# Designing a nanobody against a Cupriavidus response regulator

The target is a response regulator transcription factor from Cupriavidus, or possibly one domain of it.

Target sequence: MPNPSTLVPLISVVEDDPGVRTALGGLIRSLRLPVALYATPRAFLQSAKLAATTCLIADIELPLMSGFALYASLLAAGYRMPVIFMTAAADDACREQAALLHAAALLEKPFLPSAMVGAIEHALAISPS

Starting nanobody, numbered sequentially along the chain: QVQLVESGGGLVQAGGSLRLSCAASGFTHDLYTVYWYRQAPGKEREWVAAILWIIGSTRYADSVKGRFTISRDNAKNTVYLQMNSLKPEDTAVYYCNVLDILSGRSSKSYWGQGTQVTVSA

The two are predicted to dock like this:
Amino acid sequence: MPNPSTLVPLISVVEDDPGVRTALGGLIRSLRLPVALYATPRAFLQSAKLAATTCLIADIELPLMSGFALYASLLAAGYRMPVIFMTAAADDACREQAALLHAAALLEKPFLPSAMVGAIEHALAISPS
Amino acid sequence: QVQLVESGGGLVQAGGSLRLSCAASGFTHDLYTVYWYRQAPGKEREWVAAILWIIGSTRYADSVKGRFTISRDNAKNTVYLQMNSLKPEDTAVYYCNVLDILSGRSSKSYWGQGTQVTVSA
């Protein structure tokens, strides 16, 4: 048995579209995983749950601060939770940025629920203990 | 306004080395990705290397992996491309490009003027 990593996985979602945000909350809860939802990067960064996050799901197209900028700032601050990026258009430049950030996945909207579930499973498998 | 000045190009024999510099001014934050691109005569511009400024993460095109190293100097706001084991196929104009990643996909991109690298057989 690994050392009592009794830490409950917490998925944090940063997405400014309320419909997408609500749908992701429902999907993640259906996996029996705790989820915290944020409309903005600032709300997430100021949250008491930031340090407990074991996987971040972030839209790239966020006002004022992109999902790329959010995660780059977290890495610079010493955080190491995996990230799943979402984007309206996954072109080559977008894939290059995600690779530079070592993202666990990059999903183009609209995506099948199964694609997000697979991405979450992958991210949790590589998450630091 | 971000401005870029490339330097360090020149003529070198195959097997030799050169170090390119891209001196940046006008950075207002540290959320930039810096690229080196190159364009040989009659060919399309191709990506060579990238560094994400804030964390120093790097990536390389397969054609240069193991021979070229991208690096940064935070104090000088300068990115370097150390090019070793140069081949005639590396002959091109090398361009520095900076992408501001702060503001999503509508991010601004800035280009330098380019510096010529010529590798003789």
């Amino acid at each position: 048995m690994p050392n009592p990593s009794t830490l409950v996985p917490l998925i944090s979602v940063v997405e400014d579209d309320p419909g997408v945000r609500t749908a992701l909350g429902g999907l993640i809860r259906s996996l029996r995983l705790p989820v915290a939802l944020y409309a903005t990067p600032r709300a997430f960064l100021q949250s008491a749950k930031l340090a407990a996050t074991t996987c971040l799901i972030a839209d790239i197209e966020l006002p004022l601060m992109s999902g790329f900028a959010l995660y780059a700032s977290l890495l610079a601050a010493g955080y190491r939770m995996p990230v799943i990026f979402m984007t309206a258009a996954a072109d080559d430049a977008c894939r290059e940025q995600a690779a530079l950030l070592h993202a666990a996945a990059l999903l183009e909207k609209p995506f099948l629920p199964s694609a997000m579930v697979g991405a979450i499973e992958h991210a949790l498998a590589i998450s630091p203990s | 306004q971000v401005q870029l000045v490339e330097s360090g190009g020149g003529l070198v024999q195959a097997g030799g080395s050169l170090r390119l510099s891209c001196a940046a001014s006008g950075f207002t934050h540290d959320l930039y990705t810096v690229y080196w691109y190159r364009q040989a005569p009659g060919k399309e511009r191709e990506w060579v290397a990238a560094i994400l400024w804030i964390i120093g993460s790097t990536r390389y095109a397969d054609s240069v992996k193991g021979r070229f190293t991208i690096s940064r100097d935070n104090a000088k706001n300068t990115v370097y491309l150390q090019m070793n084991s140069l081949k005639p196929e590396d002959t091109a104009v090398y361009y520095c490009n900076v992408l501001d990643i702060l503001s999503g996909r509508s991010s601004k991109s800035y280009w330098g003027q380019g510096t010529q690298v010529t590798v003789s057989a």

All structures here are modeled, and every effect on binding is a prediction drawn from them, not a measurement.

## The binder's loops against the target's helices

In trial 1, the swap I54R in the binder's CDR2 probably makes little difference to binding. I54 rests against target A76. Arginine keeps that contact and also reaches target S73, touching it and forming a hydrogen bond. A new bond need not bring a net gain, perhaps because a long, flexible side chain gives up freedom and bound water to make it. The starting sequence remains the best design so far.

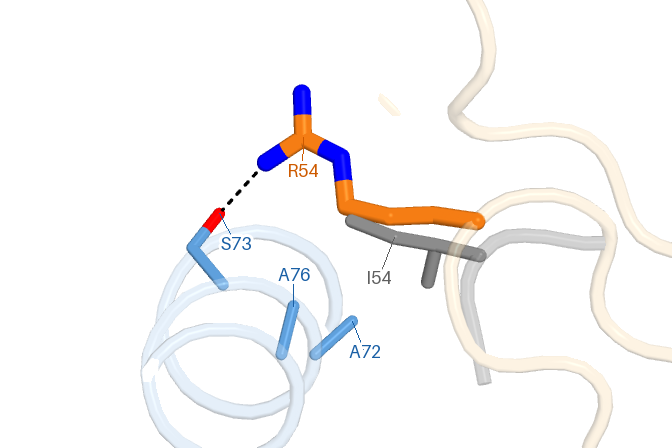
I54R beside target A72, S73 and A76, with the old side chain in gray, the new one in orange and the target's residues in blue. In every panel, a dashed line is a polar contact in that particular model; some don't hold up in repeat predictions, and the text doesn't count them.

Trial 2 assesses L99D in CDR3, and the variant is predicted to bind far less strongly than the best design so far. Binder L99 only grazes target Q97, yet with aspartate the model cannot place the binder reliably. So light a contact hardly explains the loss. A negative charge may be unwelcome near this part of the target, which includes the acidic D91 and E96. L99 stays.

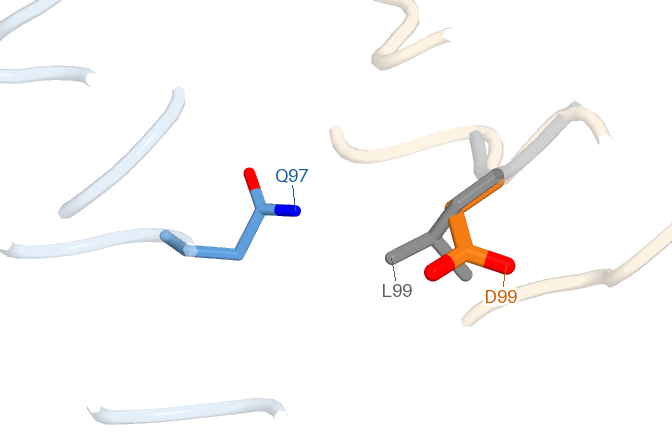
L99D near target Q97, with the variant overlaid on the earlier design's pose.

## CDR1 and the surface around target A69

For trial 3, the model suggests that L31F and S103H together leave affinity higher than before. In CDR1, L31 touches only target A69, whereas F31 spreads across M65, A69, A72 and S73. Small side chains such as alanine and serine leave a shallow surface on a helix, which a flat ring can cover well.

In CDR3, S103 merely brushes target S66, while H103 forms a hydrogen bond to the backbone of target L64. Binder R105 also gains a hydrogen bond to target T87. This trial cannot divide the credit between the swaps, and both pass into the new best design so far.

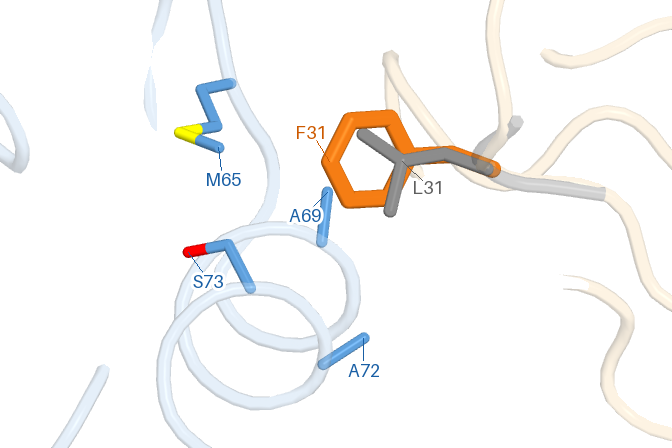
L31F with target M65, A69, A72 and S73.

Trial 4 combines F31W and T33R, and the predicted interaction is severely undermined. Beforehand, F31 covers the patch around target A69, and binder T33 lies against target Q97 and hydrogen-bonds to it. The variant has no dependable pose from which to read new contacts. Both replacements are larger, so crowding is plausible, but either could be responsible. Neither is kept.

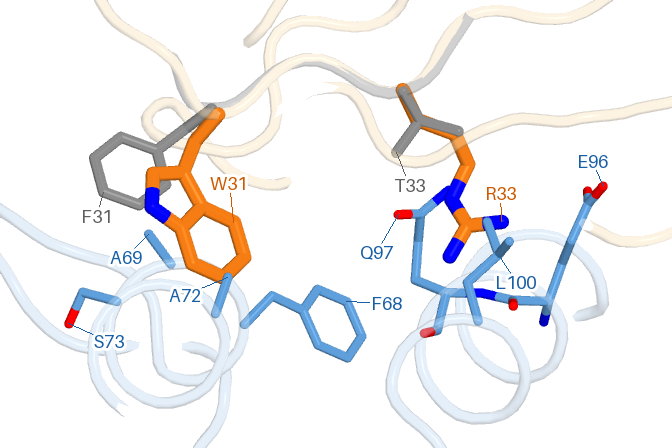
F31W and T33R overlaid on the earlier pose, with target F68, A69, A72, S73, E96, Q97 and L100.

What G56A does to predicted binding in trial 5 is improve it. Neither glycine nor alanine at this CDR2 position makes steady contact with the target. Elsewhere, binder L52 gains contact with target L100, and R105 loses its bond to target T87. Alanine restricts the backbone more than glycine does and may steady the loop, although the contacts do not establish this. A56 joins F31 and H103 in the best design so far.

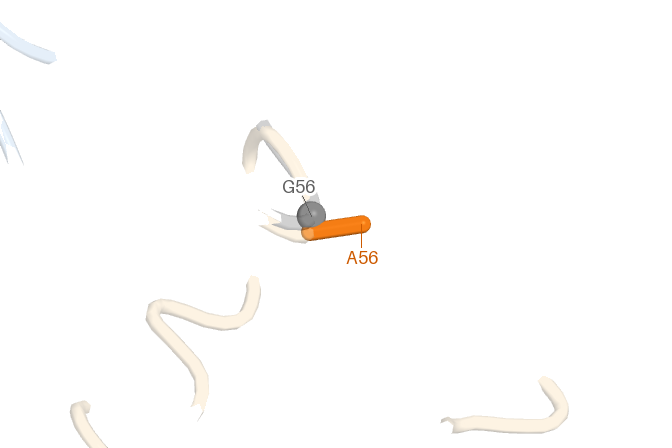
G56A, with no target residue near enough to be drawn.

After F31L in trial 6, the binder is expected to hold the target more loosely than the best design so far does. Restoring leucine shrinks the contact from target M65, A69, A72 and S73 back to A69 alone. Because H103 and A56 remain in place, this comparison isolates position 31 and shows that phenylalanine contributes in its own right, probably through its broader coverage. F31 is retained.

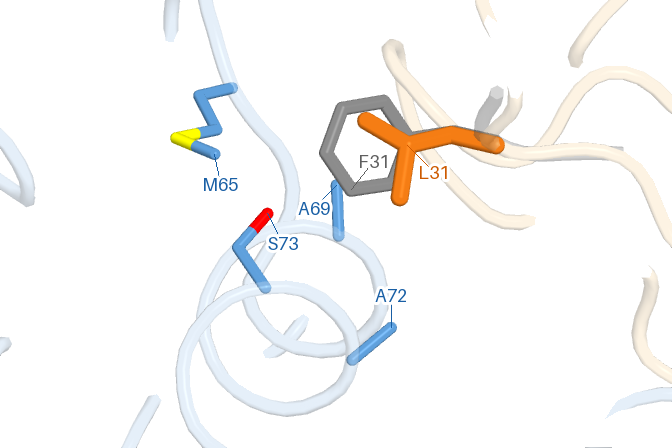
F31L against target M65, A69, A72 and S73.

## CDR2 and the target's stretch from E96 to H102

In trial 7, S57F with R59F probably impairs binding severely. Binder S57 sits against target L100 and hydrogen-bonds to its backbone and to target H102. Binder R59 lies along target E96, A99 and L100, forming a salt bridge with E96. With phenylalanine at both positions, the model finds no reliable arrangement. These rings can supply neither the hydrogen bonds nor the charge, which may explain the result, though their separate effects are unknown. Both swaps are dropped.

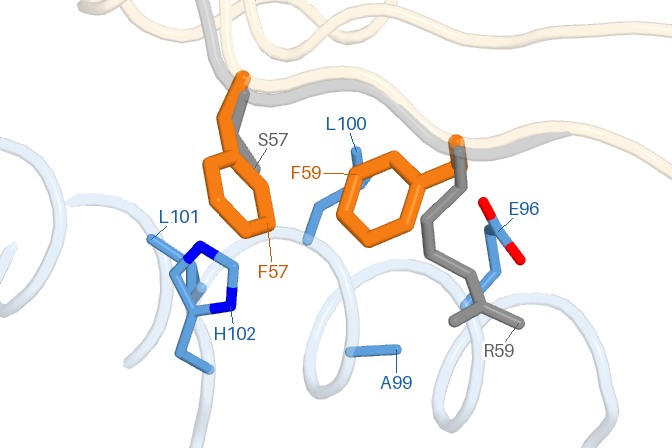
S57F and R59F overlaid on the earlier pose, with target E96, A99, L100, L101 and H102.

Trial 8 tests F31P with S57T, and the variant is computed to bind far less strongly than the best design so far. Its placement on the target is uncertain. Proline lacks the broad ring that covers the target's A69 patch, and it constrains the CDR1 backbone. Threonine keeps a hydroxyl, but its added methyl group might disturb the bonds that S57 makes to target L100 and H102. The pairing leaves open whether threonine alone is tolerated, and neither swap is adopted.

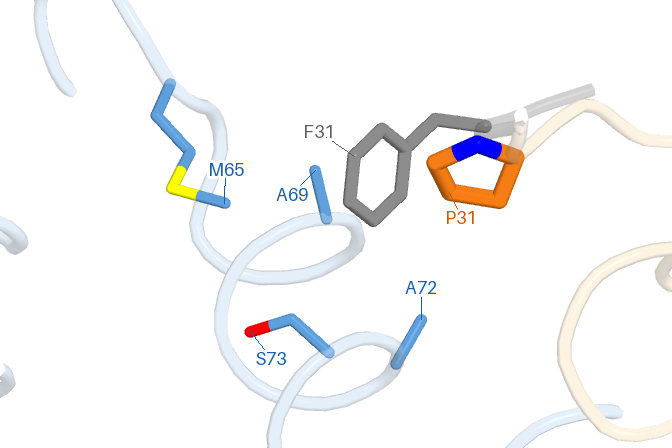
F31P overlaid on the earlier pose, near target M65, A69, A72 and S73.

The model suggests that R59Y, in trial 9, leaves affinity much lower than before. Tyrosine still touches target L100 but gives up arginine's contacts with A99 and E96, including the salt bridge. Binder L52 also loses contact with L100, and a backbone hydrogen bond gained between binder L102 and target S66 does not compensate. Arginine appears to suit this spot because its hydrocarbon stem can lie on the helix while its charged tip meets E96. R59 stays.

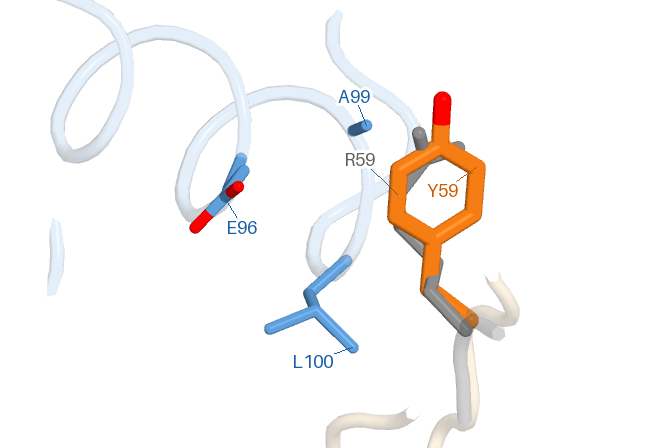
R59Y with target E96, A99 and L100.

Due to L52F in trial 10, the modeled interaction is greatly weakened. Binder L52 nestles against target L100 and L101, and with phenylalanine there is no trustworthy pose. Both side chains are hydrophobic, so shape is the likely difficulty: a rigid ring may not fit where a branched leucine does. The swap is discarded.

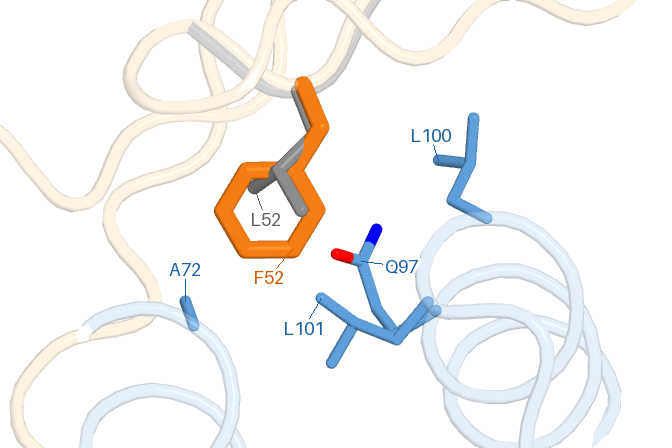
L52F among target A72, Q97, L100 and L101.

## CDR1 and CDR3 near target Q97 and M65

What T33Y does to predicted binding in trial 11 is reduce it sharply. Binder T33 touches target Q97 and hydrogen-bonds to it. Tyrosine bonds to the backbone of Q97 and touches both Q97 and L100, which looks attractive locally. However, binder Y35 loses its hydrogen bond to Q97, and R59 loses its salt bridge with target E96. The larger side chain seems to make its own contacts at its neighbors' expense, so T33 is kept.

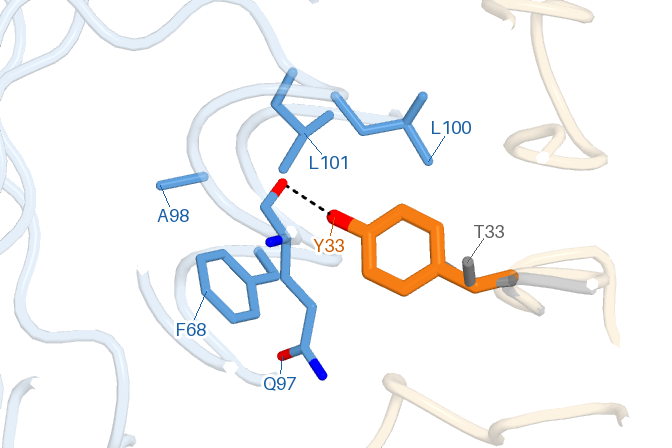
T33Y with target F68, Q97, A98, L100 and L101.

After F31V and G104E in trial 12, the binder is predicted to hold the target far more loosely than the best design so far does. Valine makes no steady contact with the patch that F31 covers, presumably because it is too short. In CDR3, E104 only skims target S66, as glycine does, and binder L102 loses contact with target M65. The lost coverage fits the result with leucine at position 31, but the added negative charge or reduced flexibility at 104 may also matter. Neither swap goes forward.

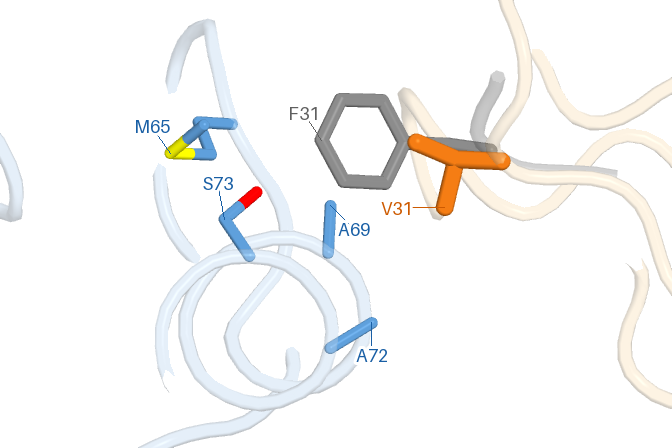
F31V near target M65, A69, A72 and S73.

## CDR2 against the target's leucines

In trial 13, L52R with S57P probably causes a large loss of binding. The model cannot settle on a pose. Arginine brings a charge to the position that meets target L100 and L101, while proline removes the hydroxyl available for bonding around target L100 and H102 and may bend the loop. Either could be enough, and the best design so far is unchanged.

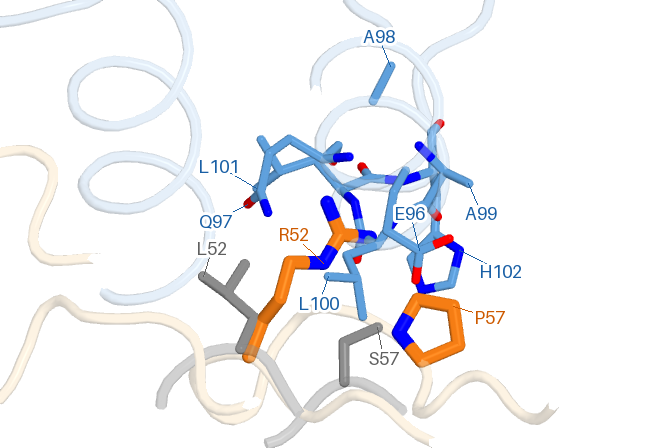
L52R and S57P overlaid on the earlier pose, with the target's stretch from E96 to H102.

Trial 14 assesses L52F with T58S, and the variant is expected to bind much less strongly than the best design so far. Again no reliable pose emerges. Binder T58 makes only glancing contact with target L100, and L52F causes a large predicted loss by itself. Trimming threonine to serine therefore offers no rescue, while its own effect remains unknown. Both swaps are set aside.

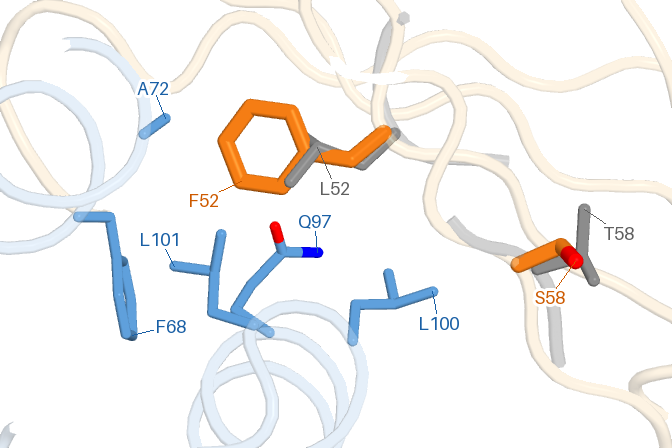
L52F and T58S with target F68, A72, Q97, L100 and L101.

In trial 15, the model suggests that L52R alone leaves affinity far lower than before. Leucine's contacts with target L100 and L101 give way to an uncertain pose, so this swap needs no help from S57P to disrupt the modeled complex. Taken with L52F, it suggests that the site needs both nonpolar character and a modest size. L52 remains.

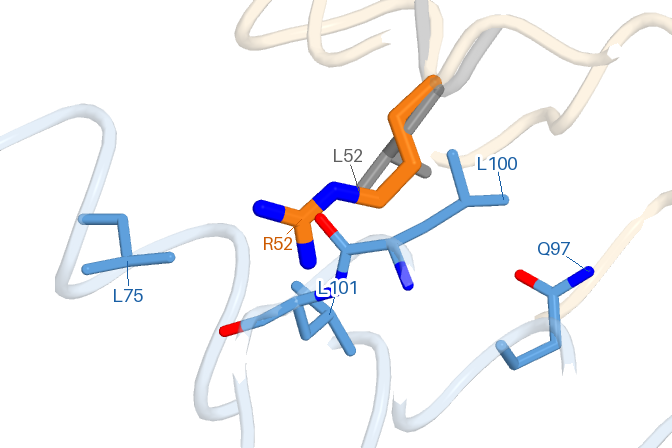
L52R overlaid on the earlier pose, with target L75, Q97, L100 and L101.

Due to I55L and R59E in trial 16, the predicted interaction is strongly undermined. L55 touches target L75 and A76 just as isoleucine does. E59 keeps only the contact with target L100, replacing the partner of target E96 with a like charge. Binder L52 also loses contact with L100, and S57 loses its bond to target H102. The charge reversal is the likelier cause, given the result with R59Y, although it is not isolated here. Neither swap is kept.

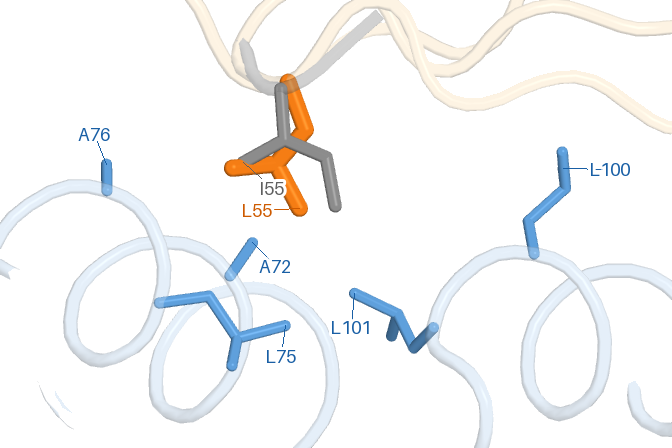
I55L with target A72, L75, A76, L100 and L101.

## The side chains facing target A93 and Q97

What T33V and Y35L together do to predicted binding in trial 17 is reduce it. Both original residues hydrogen-bond to target Q97, and neither replacement has a hydroxyl with which to do so. V33 touches target L100 instead, L35 has no steady contact, and binder L102 loses contact with target M65. Leaving the amide of Q97 without these partners may be costly, though the swaps cannot be separated. T33 and Y35 stay.

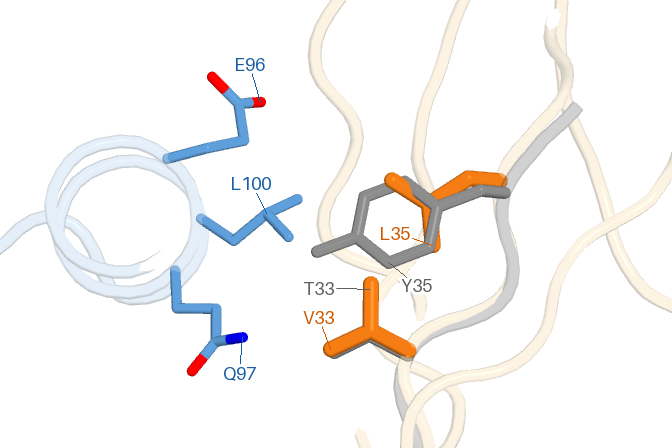
T33V and Y35L with target E96, Q97 and L100.

After L99K in trial 18, the binder is predicted to hold the target more tightly than the best design so far does. Leucine grazes target Q97, and lysine only grazes A93. Binder T33 keeps its hydrogen bond to Q97 but no longer packs against it, and Y35 loses its bond. These contacts do not explain the gain. Since aspartate here is strongly disfavored and lysine favored, longer-range attraction to acidic residues such as target D91 and E96 is plausible, although K99 forms no salt bridge. The swap is kept.

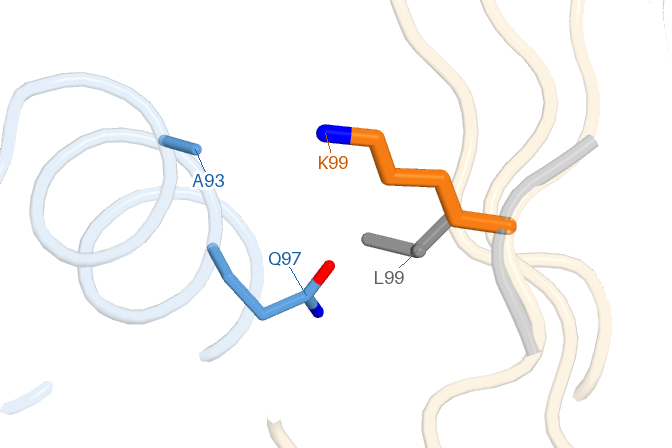
L99K near target A93 and Q97.

## What this target wants from a binder

The best design overall carries L31F, G56A, L99K and S103H. It is predicted to bind far better than the starting nanobody, and its interface is modeled with confidence.

Final sequence: QVQLVESGGGLVQAGGSLRLSCAASGFTHDFYTVYWYRQAPGKEREWVAAILWIIASTRYADSVKGRFTISRDNAKNTVYLQMNSLKPEDTAVYYCNVKDILHGRSSKSYWGQGTQVTVSA

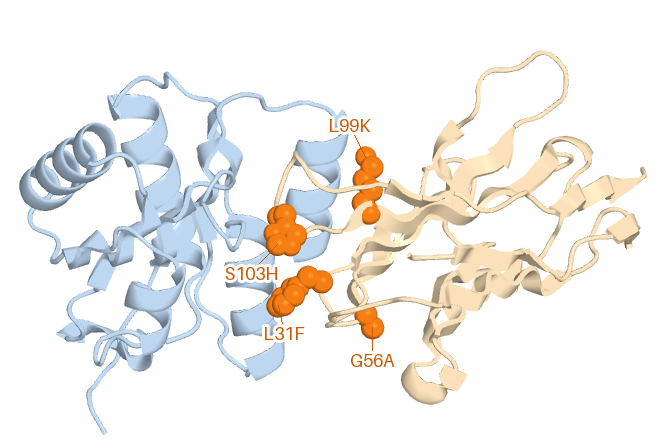
The final complex, with the target in pale blue, the binder in pale orange and the side chains that differ from the start as orange spheres.

The predictions favor nonpolar side chains matched in shape to the target's helices. Phenylalanine at binder position 31 covers target M65, A69, A72 and S73 better than leucine does. Leucine at 52 fits against target L101, with binder A50 on L100 and I55 on L75 and A76. Position 54 accepts isoleucine or arginine.

Around this packing, the predictions favor small hydroxyl-bearing residues: T33 for target Q97, and S57 for target H102 and the backbone of L100. The bond from binder Y35 appears dispensable. They also favor positive charge, with R59 pairing with target E96 and lysine at 99, as well as alanine over glycine at 56.

In CDR3, binder I101 and L102 hydrogen-bond through their backbones to target S66 and pack against F68 and M65 respectively, while R105 meets target E61, A89 and D91. These positions are never varied, and the separate value of H103 is untested.

The predictions argue against phenylalanine or arginine at 52, tyrosine at 33, giving up arginine at 59, and aspartate at 99. Smaller side chains at 31 are also disfavored, as are replacements of S57, though those are tried only alongside other swaps.